The target was an acetyltransferase from the Terrabacteria group.

Target sequence: MSPQIVTTLEGLTPAQLGGFFEGWPTPPSPETLHRMLCGSYRIALAMENEQVVGFAQAISDGVLTAFIPSLEVRPEWRGQGLGSRLMDTLLDQLAHLYAVDLCCDDNLIPFYERLGMQRGNAMVRRNYARQSGAR

Starting minibinder sequence: SREAEFAELIRRLNEARNLEEFVEVLRQILQKYPPFGHFPVLDILGGFTEEELEELFQIFKRAGPRSVDEVERVLKEYIKKVRERR

The predicted pose of the binder on its target:
Amino acid sequence: MSPQIVTTLEGLTPAQLGGFFEGWPTPPSPETLHRMLCGSYRIALAMENEQVVGFAQAISDGVLTAFIPSLEVRPEWRGQGLGSRLMDTLLDQLAHLYAVDLCCDDNLIPFYERLGMQRGNAMVRRNYARQSGAR
Amino acid sequence: SREAEFAELIRRLNEARNLEEFVEVLRQILQKYPPFGHFPVLDILGGFTEEELEELFQIFKRAGPRSVDEVERVLKEYIKKVRERR
């Protein structure tokens, strides 16, 4: 049975958001991830057995442009099309906006191109002391 | 070929002569063989301090990994160590 995708945080607690940001030396906590999702313009969450097993988020002015800072799928759910389903759900919610942008490594360019996105150039700035987003 | 490309990257990793070369080769391995889902390698490797990258470099020199799976294991173990320290 495939995970269900929802677009709301209603009833969701930090305890349901563990296990993301694998590989980050100083990852956001589940509490911080919950705050990130609450602050998002639009979200898509993949739910399985009351746990979030994947998510995508967009931030936006609600008028012209959105940026997608995160798409993540738990390791046990990768390679099954869940990332595409999350992105389809998220992008459908952004169809009224002129621009939807993100950054990715080269290996993901074909994935995003299949979703109708076009390769471009980005400028990135990281303050690594703030990687966790803790207050 | 993919097999030849991975073998060459592993060899370059083990033969890295300085931190800059080590980090660049590790970046290429992680970009081509992404063990951590959809996050940019920038958020992984950039999240370490220079001291931590030097420590990681010495750990890799001693480990001498021979496969991408071994690279991943060494890196994951180090990430756990850094998280516990912080």

All structures and outcomes reported here were computed, and none reflects a measured affinity.

P35→I + F39→N: predicted binding deteriorated relative to the starting design. In a binder loop, F39 had rested against target F21, W24 and E72, and the smaller, polar N39 exchanged these contacts for a hydrogen bond to the backbone of target C103. Binder I35 formed a backbone hydrogen bond with target R78, which proline had only grazed. The new bonds may not have repaid the lost aromatic packing, and the starting design remained the running best.

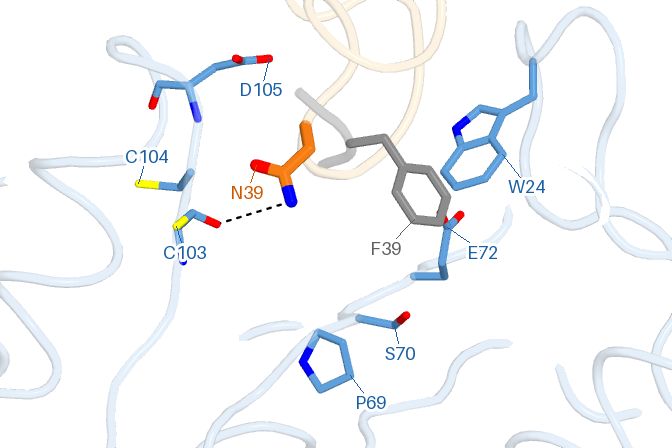
F39→N near target W24, E72 and C103, with the old side chain in gray, the new one in orange and target residues in blue. Dashes in these pictures mark polar contacts in a single prediction; the text follows the consensus of the predictions, so the two can differ.

After Q31→Y + D43→Q, the binder was predicted to bind far more loosely, and it could not be placed reliably on the target. Binder Q31, in helix 2, had lain against target D105. Binder D43, in helix 3, had touched target W24, formed a salt bridge with R126 and made a backbone hydrogen bond with Q131. Neutral glutamine cannot form that salt bridge, a plausible cost, although the bulkier tyrosine may also have contributed.

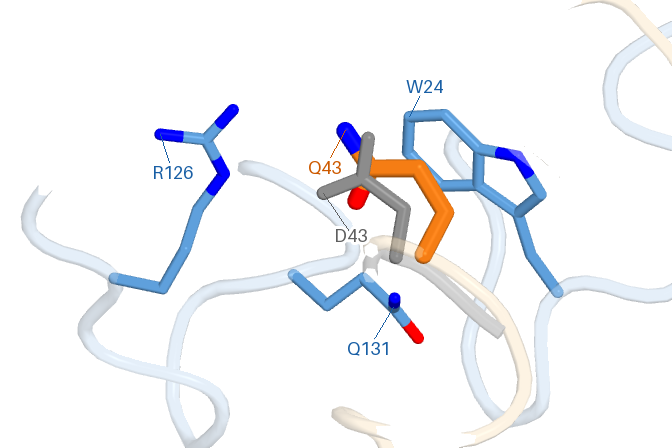
D43→Q beside target W24, R126 and Q131.

I79→T + R83→Y rendered the modelled binder less sticky toward the target. Both positions lay in binder helix 5, and T79 kept the isoleucine's contact with target G23. Y83 still met target P27 but lost the hydrogen bonds that arginine had donated to the backbone of F21 and W24. A long, flexible donor probably suited this target loop better than a rigid ring.

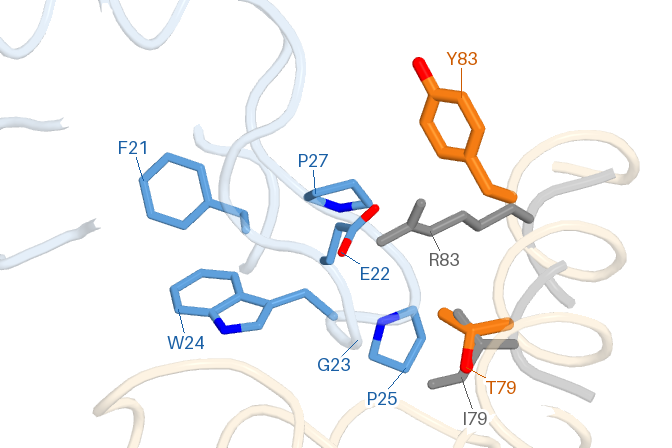
R83→Y and I79→T beside the target segment from F21 to P27.

If tested, P40→R + L42→I would be expected to come out ahead of the running best. Binder P40, in the loop before helix 3, had scarcely reached target D105, whereas R40 lay along C103, C104 and D105 and formed a salt bridge with the aspartate. I42 preserved the leucine's contact with target R126 and its backbone hydrogen bond with Y128. The new arginine contacts were the likeliest source of the gain, despite the nearby positive charge of target R126 and the loss of binder F39's contact with target W24. Both mutations were carried forward.

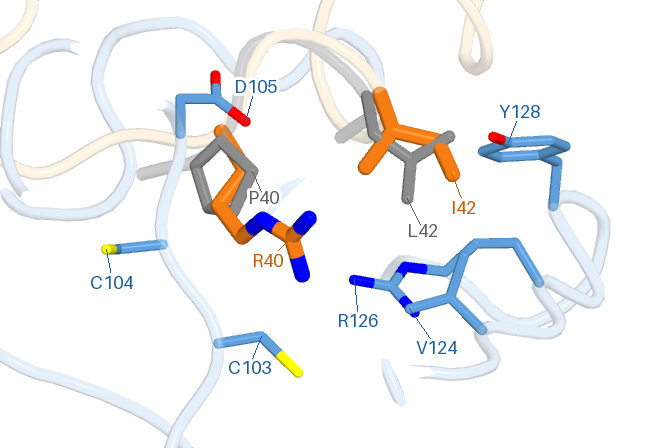
P40→R and L42→I with target C103, C104, D105, R126 and Y128.

R40→K + I79→M: computed binding fell far below that of the running best, with no dependable bound arrangement. Lysine retained the positive charge but lacked the flat, branched guanidinium group of binder R40, which had paired with target D105. Methionine replaced the branched binder side chain resting on target G23. Either change could have been responsible, but keeping the charge at position 40 was not enough in this mutant.

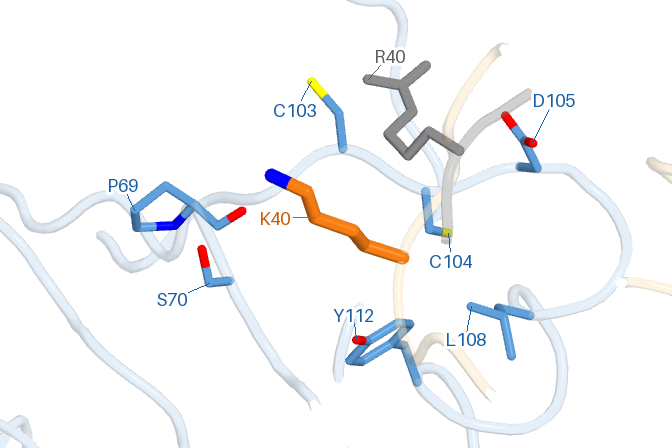
R40→K, laid onto the earlier design's pose, near target C103, C104 and D105.

After I42→R + I79→H, the binder was expected to bind much more weakly, and its position on the target was again uncertain. Binder I42 had sat against target R126, so arginine there risked repulsion between like charges. Histidine put a polar ring where binder I79 had covered target G23. The two effects could not be separated.

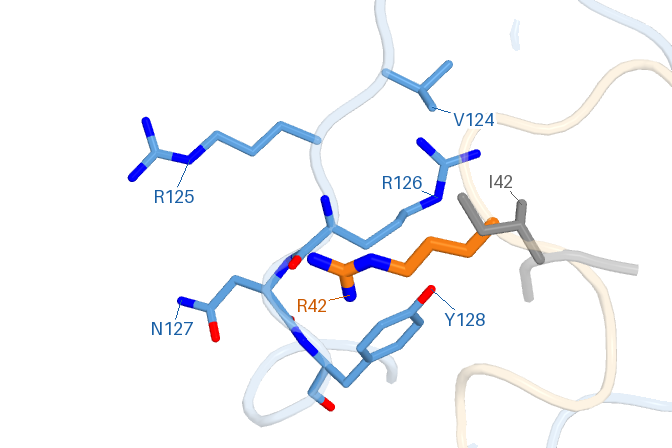
I42→R, laid onto the earlier design's pose, beside target V124, R126 and Y128.

I42→W + G46→F made the binder far less sticky in the prediction. Both mutations added bulk to binder helix 3. W42 spread over target C103, V124 and R126, and F46 pressed against Y128, which glycine had only brushed. However, the backbone hydrogen bond from binder position 42 to target Y128 disappeared. The large rings may have shifted the helix, and new contacts elsewhere, including a backbone hydrogen bond between binder F36 and target R78, did not compensate.

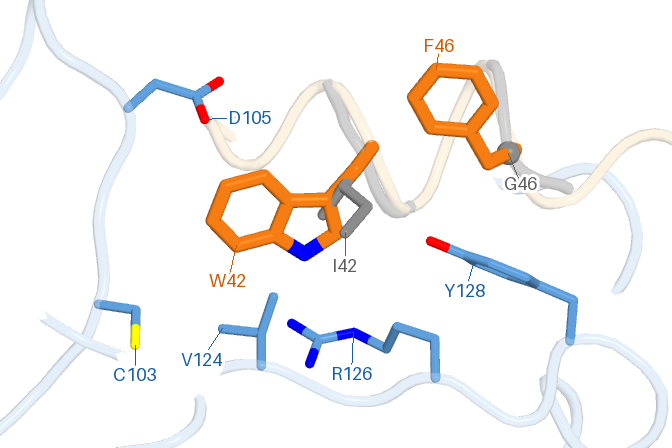
I42→W and G46→F with target C103, V124, R126 and Y128.

In a test, F36→R + R83→M would be expected to trail the running best by a wide margin. No reliable complex emerged. Binder loop residue F36 had made only marginal contact with target G23, while binder R83 had hydrogen-bonded to the backbone of target F21, E22 and W24. A methionine side chain cannot donate such bonds, which offered one explanation, although the new charge at position 36 was not examined alone.

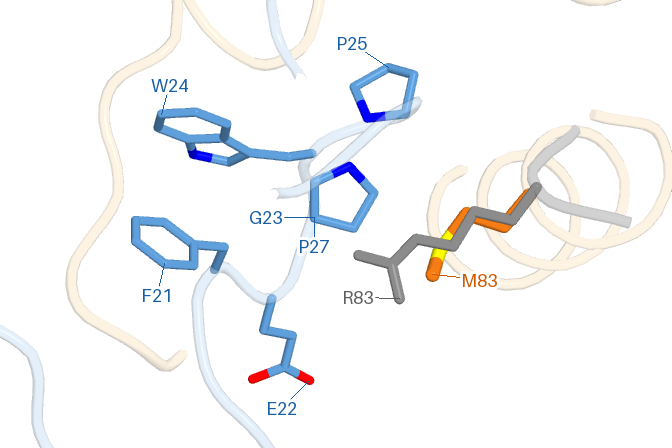
R83→M beside target F21, E22, W24 and P27.

D43→E + G47→I: predicted binding deteriorated sharply, and the binder had no well-defined placement. Glutamate preserved the charge with which binder D43 had engaged target R126, but lengthened the side chain. Binder G47, also in helix 3, had sat at the edge of contact with target P25, Y128 and Q131. A branched isoleucine may have crowded that space, though its effect was not isolated.

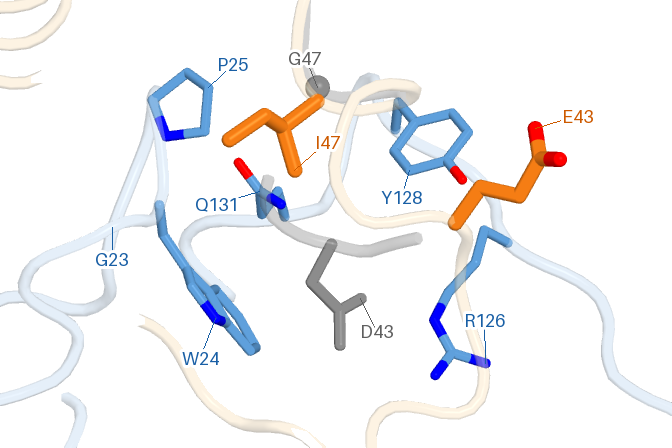
D43→E and G47→I, laid onto the earlier design's pose, among target W24, P25, R126, Y128 and Q131.

After P34→G + F39→H, the binder was predicted to bind more tightly. In the running best, binder F39 had been only faintly in touch with target D105. H39 instead settled against target F21, E22 and E72 and hydrogen-bonded to E72, consistent with a site suited to a ring that is also polar. Binder G34 only skimmed target N107, where proline had made no lasting contact, but it may have helped by loosening the loop. Binder I42 also gained contact with target V124. This mutant became the running best.

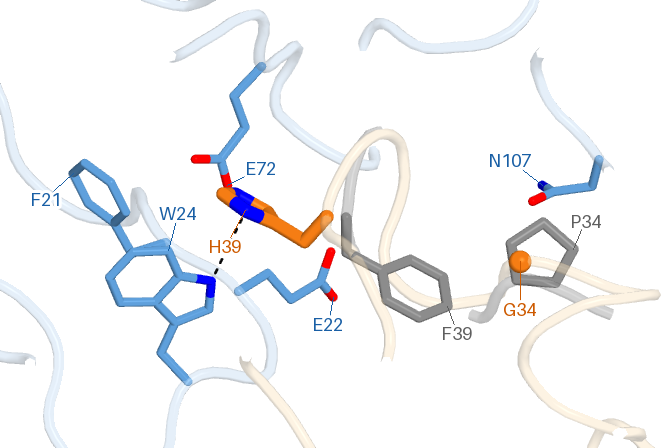
F39→H and P34→G with target F21, E22, E72 and N107.

K32→Q + R83→K left the modelled binder about as sticky as before. Binder position 32, in helix 2, remained on the fringe of target N107. K83 lacked the arginine's hydrogen bonds to the backbone of target F21 and W24, but bonded to the backbone of E22 and touched P25 and P27. Another long, positively charged donor thus appeared able to serve this loop. The running best was retained.

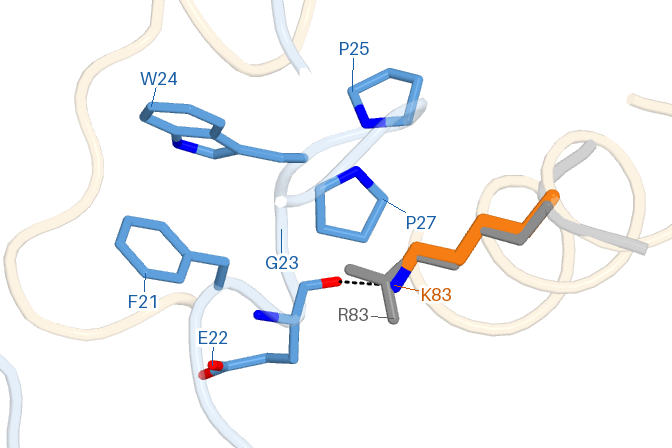
R83→K beside target F21, E22, W24, P25 and P27.

If tested, R40→V + D43→E should, by prediction, fall behind the running best. Binder E43 maintained the aspartate's contact with target W24, its salt bridge with R126 and its backbone hydrogen bond with Q131. Binder V40, by contrast, hardly reached target D105 and gave up both the salt bridge and the packing along C103 and C104. This pointed to position 40 as the main cost, and suggested that G47→I had contributed to the larger decline seen earlier with E43.

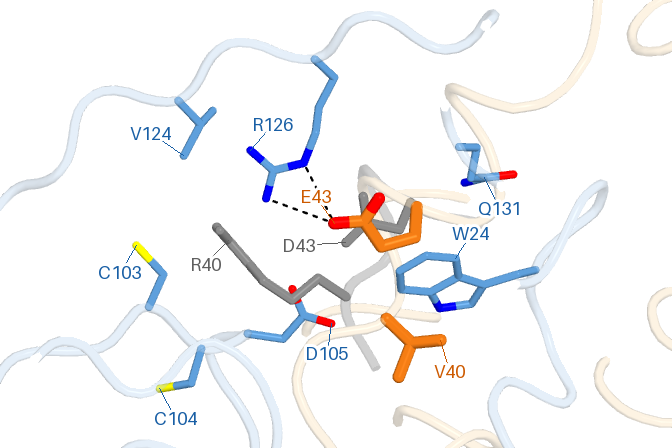
D43→E and R40→V with target W24, C103, D105, R126 and Q131.

R40→S + G46→D: computed binding declined relative to the running best. Binder S40 hydrogen-bonded to target D105 but had neither the charge nor the reach of arginine. Binder D46 made fuller contact with target Y128 than glycine had, while binder H39 lost its contact with target E22 and binder I42 its contact with target V124. A small polar residue at position 40 seemed an incomplete substitute, although D46 may have shared the cost.

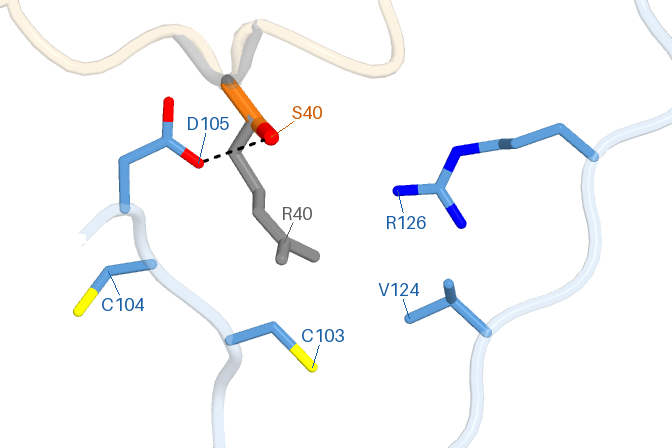
R40→S near target C103, C104, D105 and R126.

After H39→V + R40→P, the binder was predicted to bind more loosely. Binder V39 only grazed target W24, E72 and D105, losing the histidine's close packing and its hydrogen bond to E72. Restoring proline at binder position 40 removed the salt bridge with target D105. Both short, nonpolar residues were probably poor partners for these acidic groups, and added contact between binder V41 and target D105 did not make up the difference.

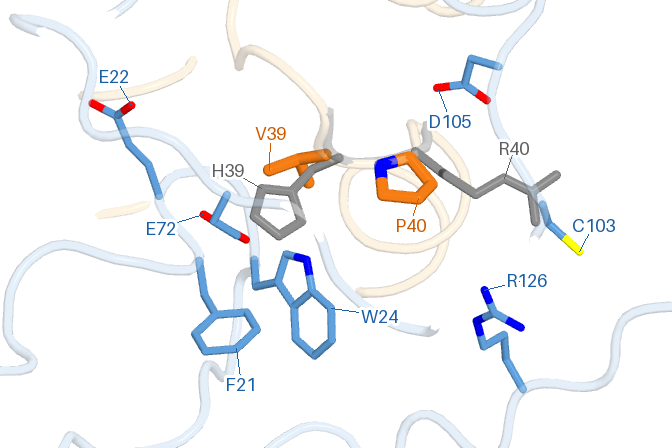
H39→V and R40→P with target F21, E22, E72, C103 and D105.

V41→A + F57→Y rendered the binder stickier in the prediction. A41, at the start of binder helix 3, kept the valine's backbone hydrogen bond with target D105. Binder position 57, in helix 4, made no persistent target contact with either side chain. A hydrogen bond appeared between the backbones of binder Q31 and target D106, perhaps reflecting a small adjustment in fit, but the contacts at the mutated positions did not explain the gain. Both mutations were carried forward.

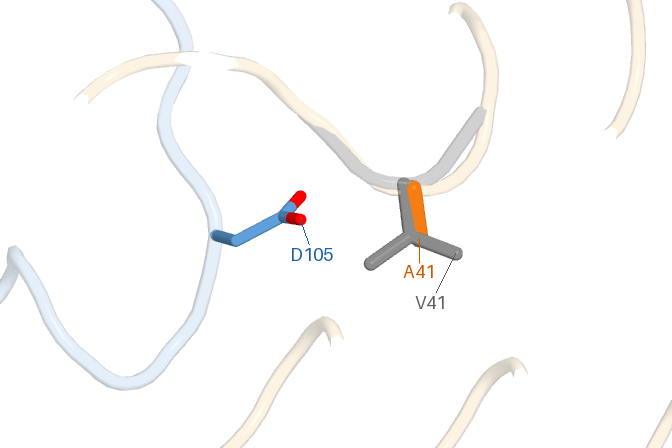
V41→A beside target D105.

In a test, Y33→L + G34→R would be expected to rank behind the running best. Binder position 33, in helix 2, stayed peripheral to target N107, while R34 extended onto target N107 and L108. Binder Q31 lost its backbone-to-backbone hydrogen bonds with target D106 and N107, although binder Q31 and K32 made other backbone hydrogen bonds with N107. The added side-chain contact may have come at the expense of close main-chain pairing.

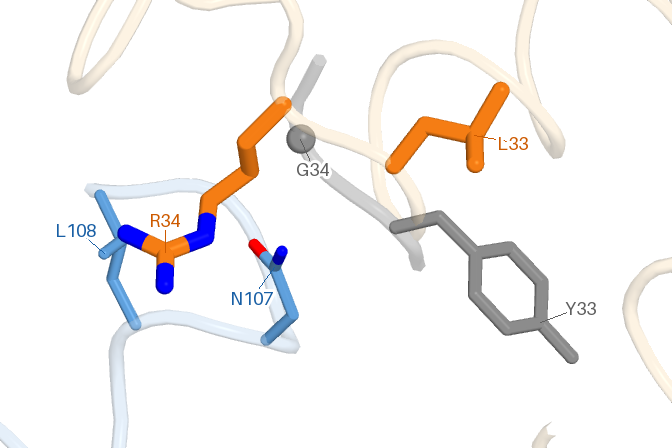
G34→R and Y33→L near target N107 and L108.

G34→K + R83→T: predicted binding deteriorated versus the running best. Like arginine, binder K34 reached target N107 and L108, and the backbone bond between binder Q31 and target D106 was again lost. Binder T83 only brushed target W24 and P25, apparently too short to reproduce the arginine's hydrogen bonds to the backbone of F21, E22 and W24. Either mutation could have accounted for the decline.

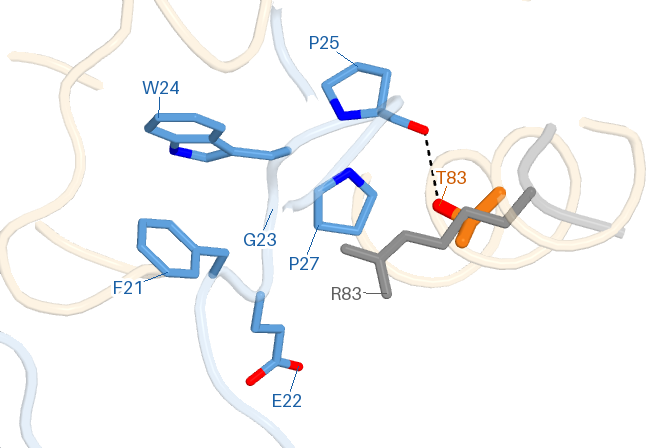
R83→T beside target F21, E22, W24, P25 and P27.

The best design overall combined P34→G + F39→H + P40→R + V41→A + L42→I + F57→Y. Its interface was modelled with confidence, and its predicted binding was far better than that of the starting design.

Final sequence: SREAEFAELIRRLNEARNLEEFVEVLRQILQKYGPFGHHRAIDILGGFTEEELEELYQIFKRAGPRSVDEVERVLKEYIKKVRERR

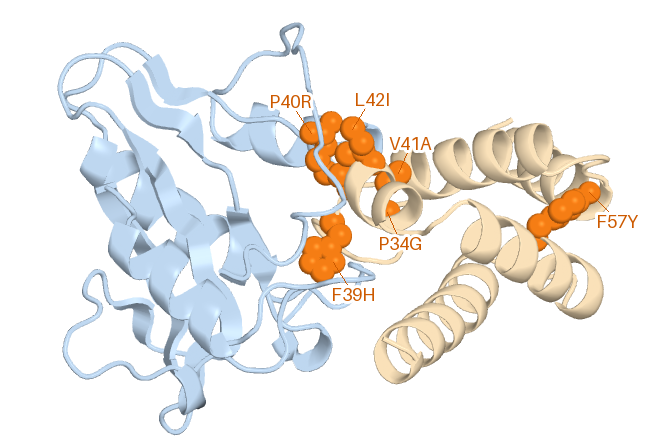
The whole final complex, with the target in pale blue, the binder in pale orange and side chains that differ from the start as orange spheres.

The predictions favored an interface carried by binder positions 39 to 43 and by helix 5, with the caveat that every mutant paired two mutations. Position 39 did best with a polar ring, histidine, against target F21, E22 and E72. Position 40 did best with arginine, lying along target C103 to D105 and pairing with D105. Alanine sufficed at position 41, which bonded through the backbone, and a medium-sized hydrophobic residue at 42 covered target V124 and R126 while keeping the backbone bond with Y128. An acid at 43, preferably aspartate, paired with target R126. In helix 5, the favored residues were isoleucine at 79 over target G23 and a long, positively charged donor at 83, arginine or lysine, for the backbone of the target loop around E22. Binder K76 also formed a salt bridge with target E22, although it was never varied.

The predictions disfavored mutants with long basic side chains in place of binder G34, short side chains in place of R40, arginine or tryptophan at 42, or tyrosine, methionine or threonine at 83. Mutants that replaced the glycines at binder positions 46 and 47 also fared worse, so these appeared best left small. Additional contact was not in itself favorable, particularly where backbone hydrogen bonds with target D106 or Y128 were lost.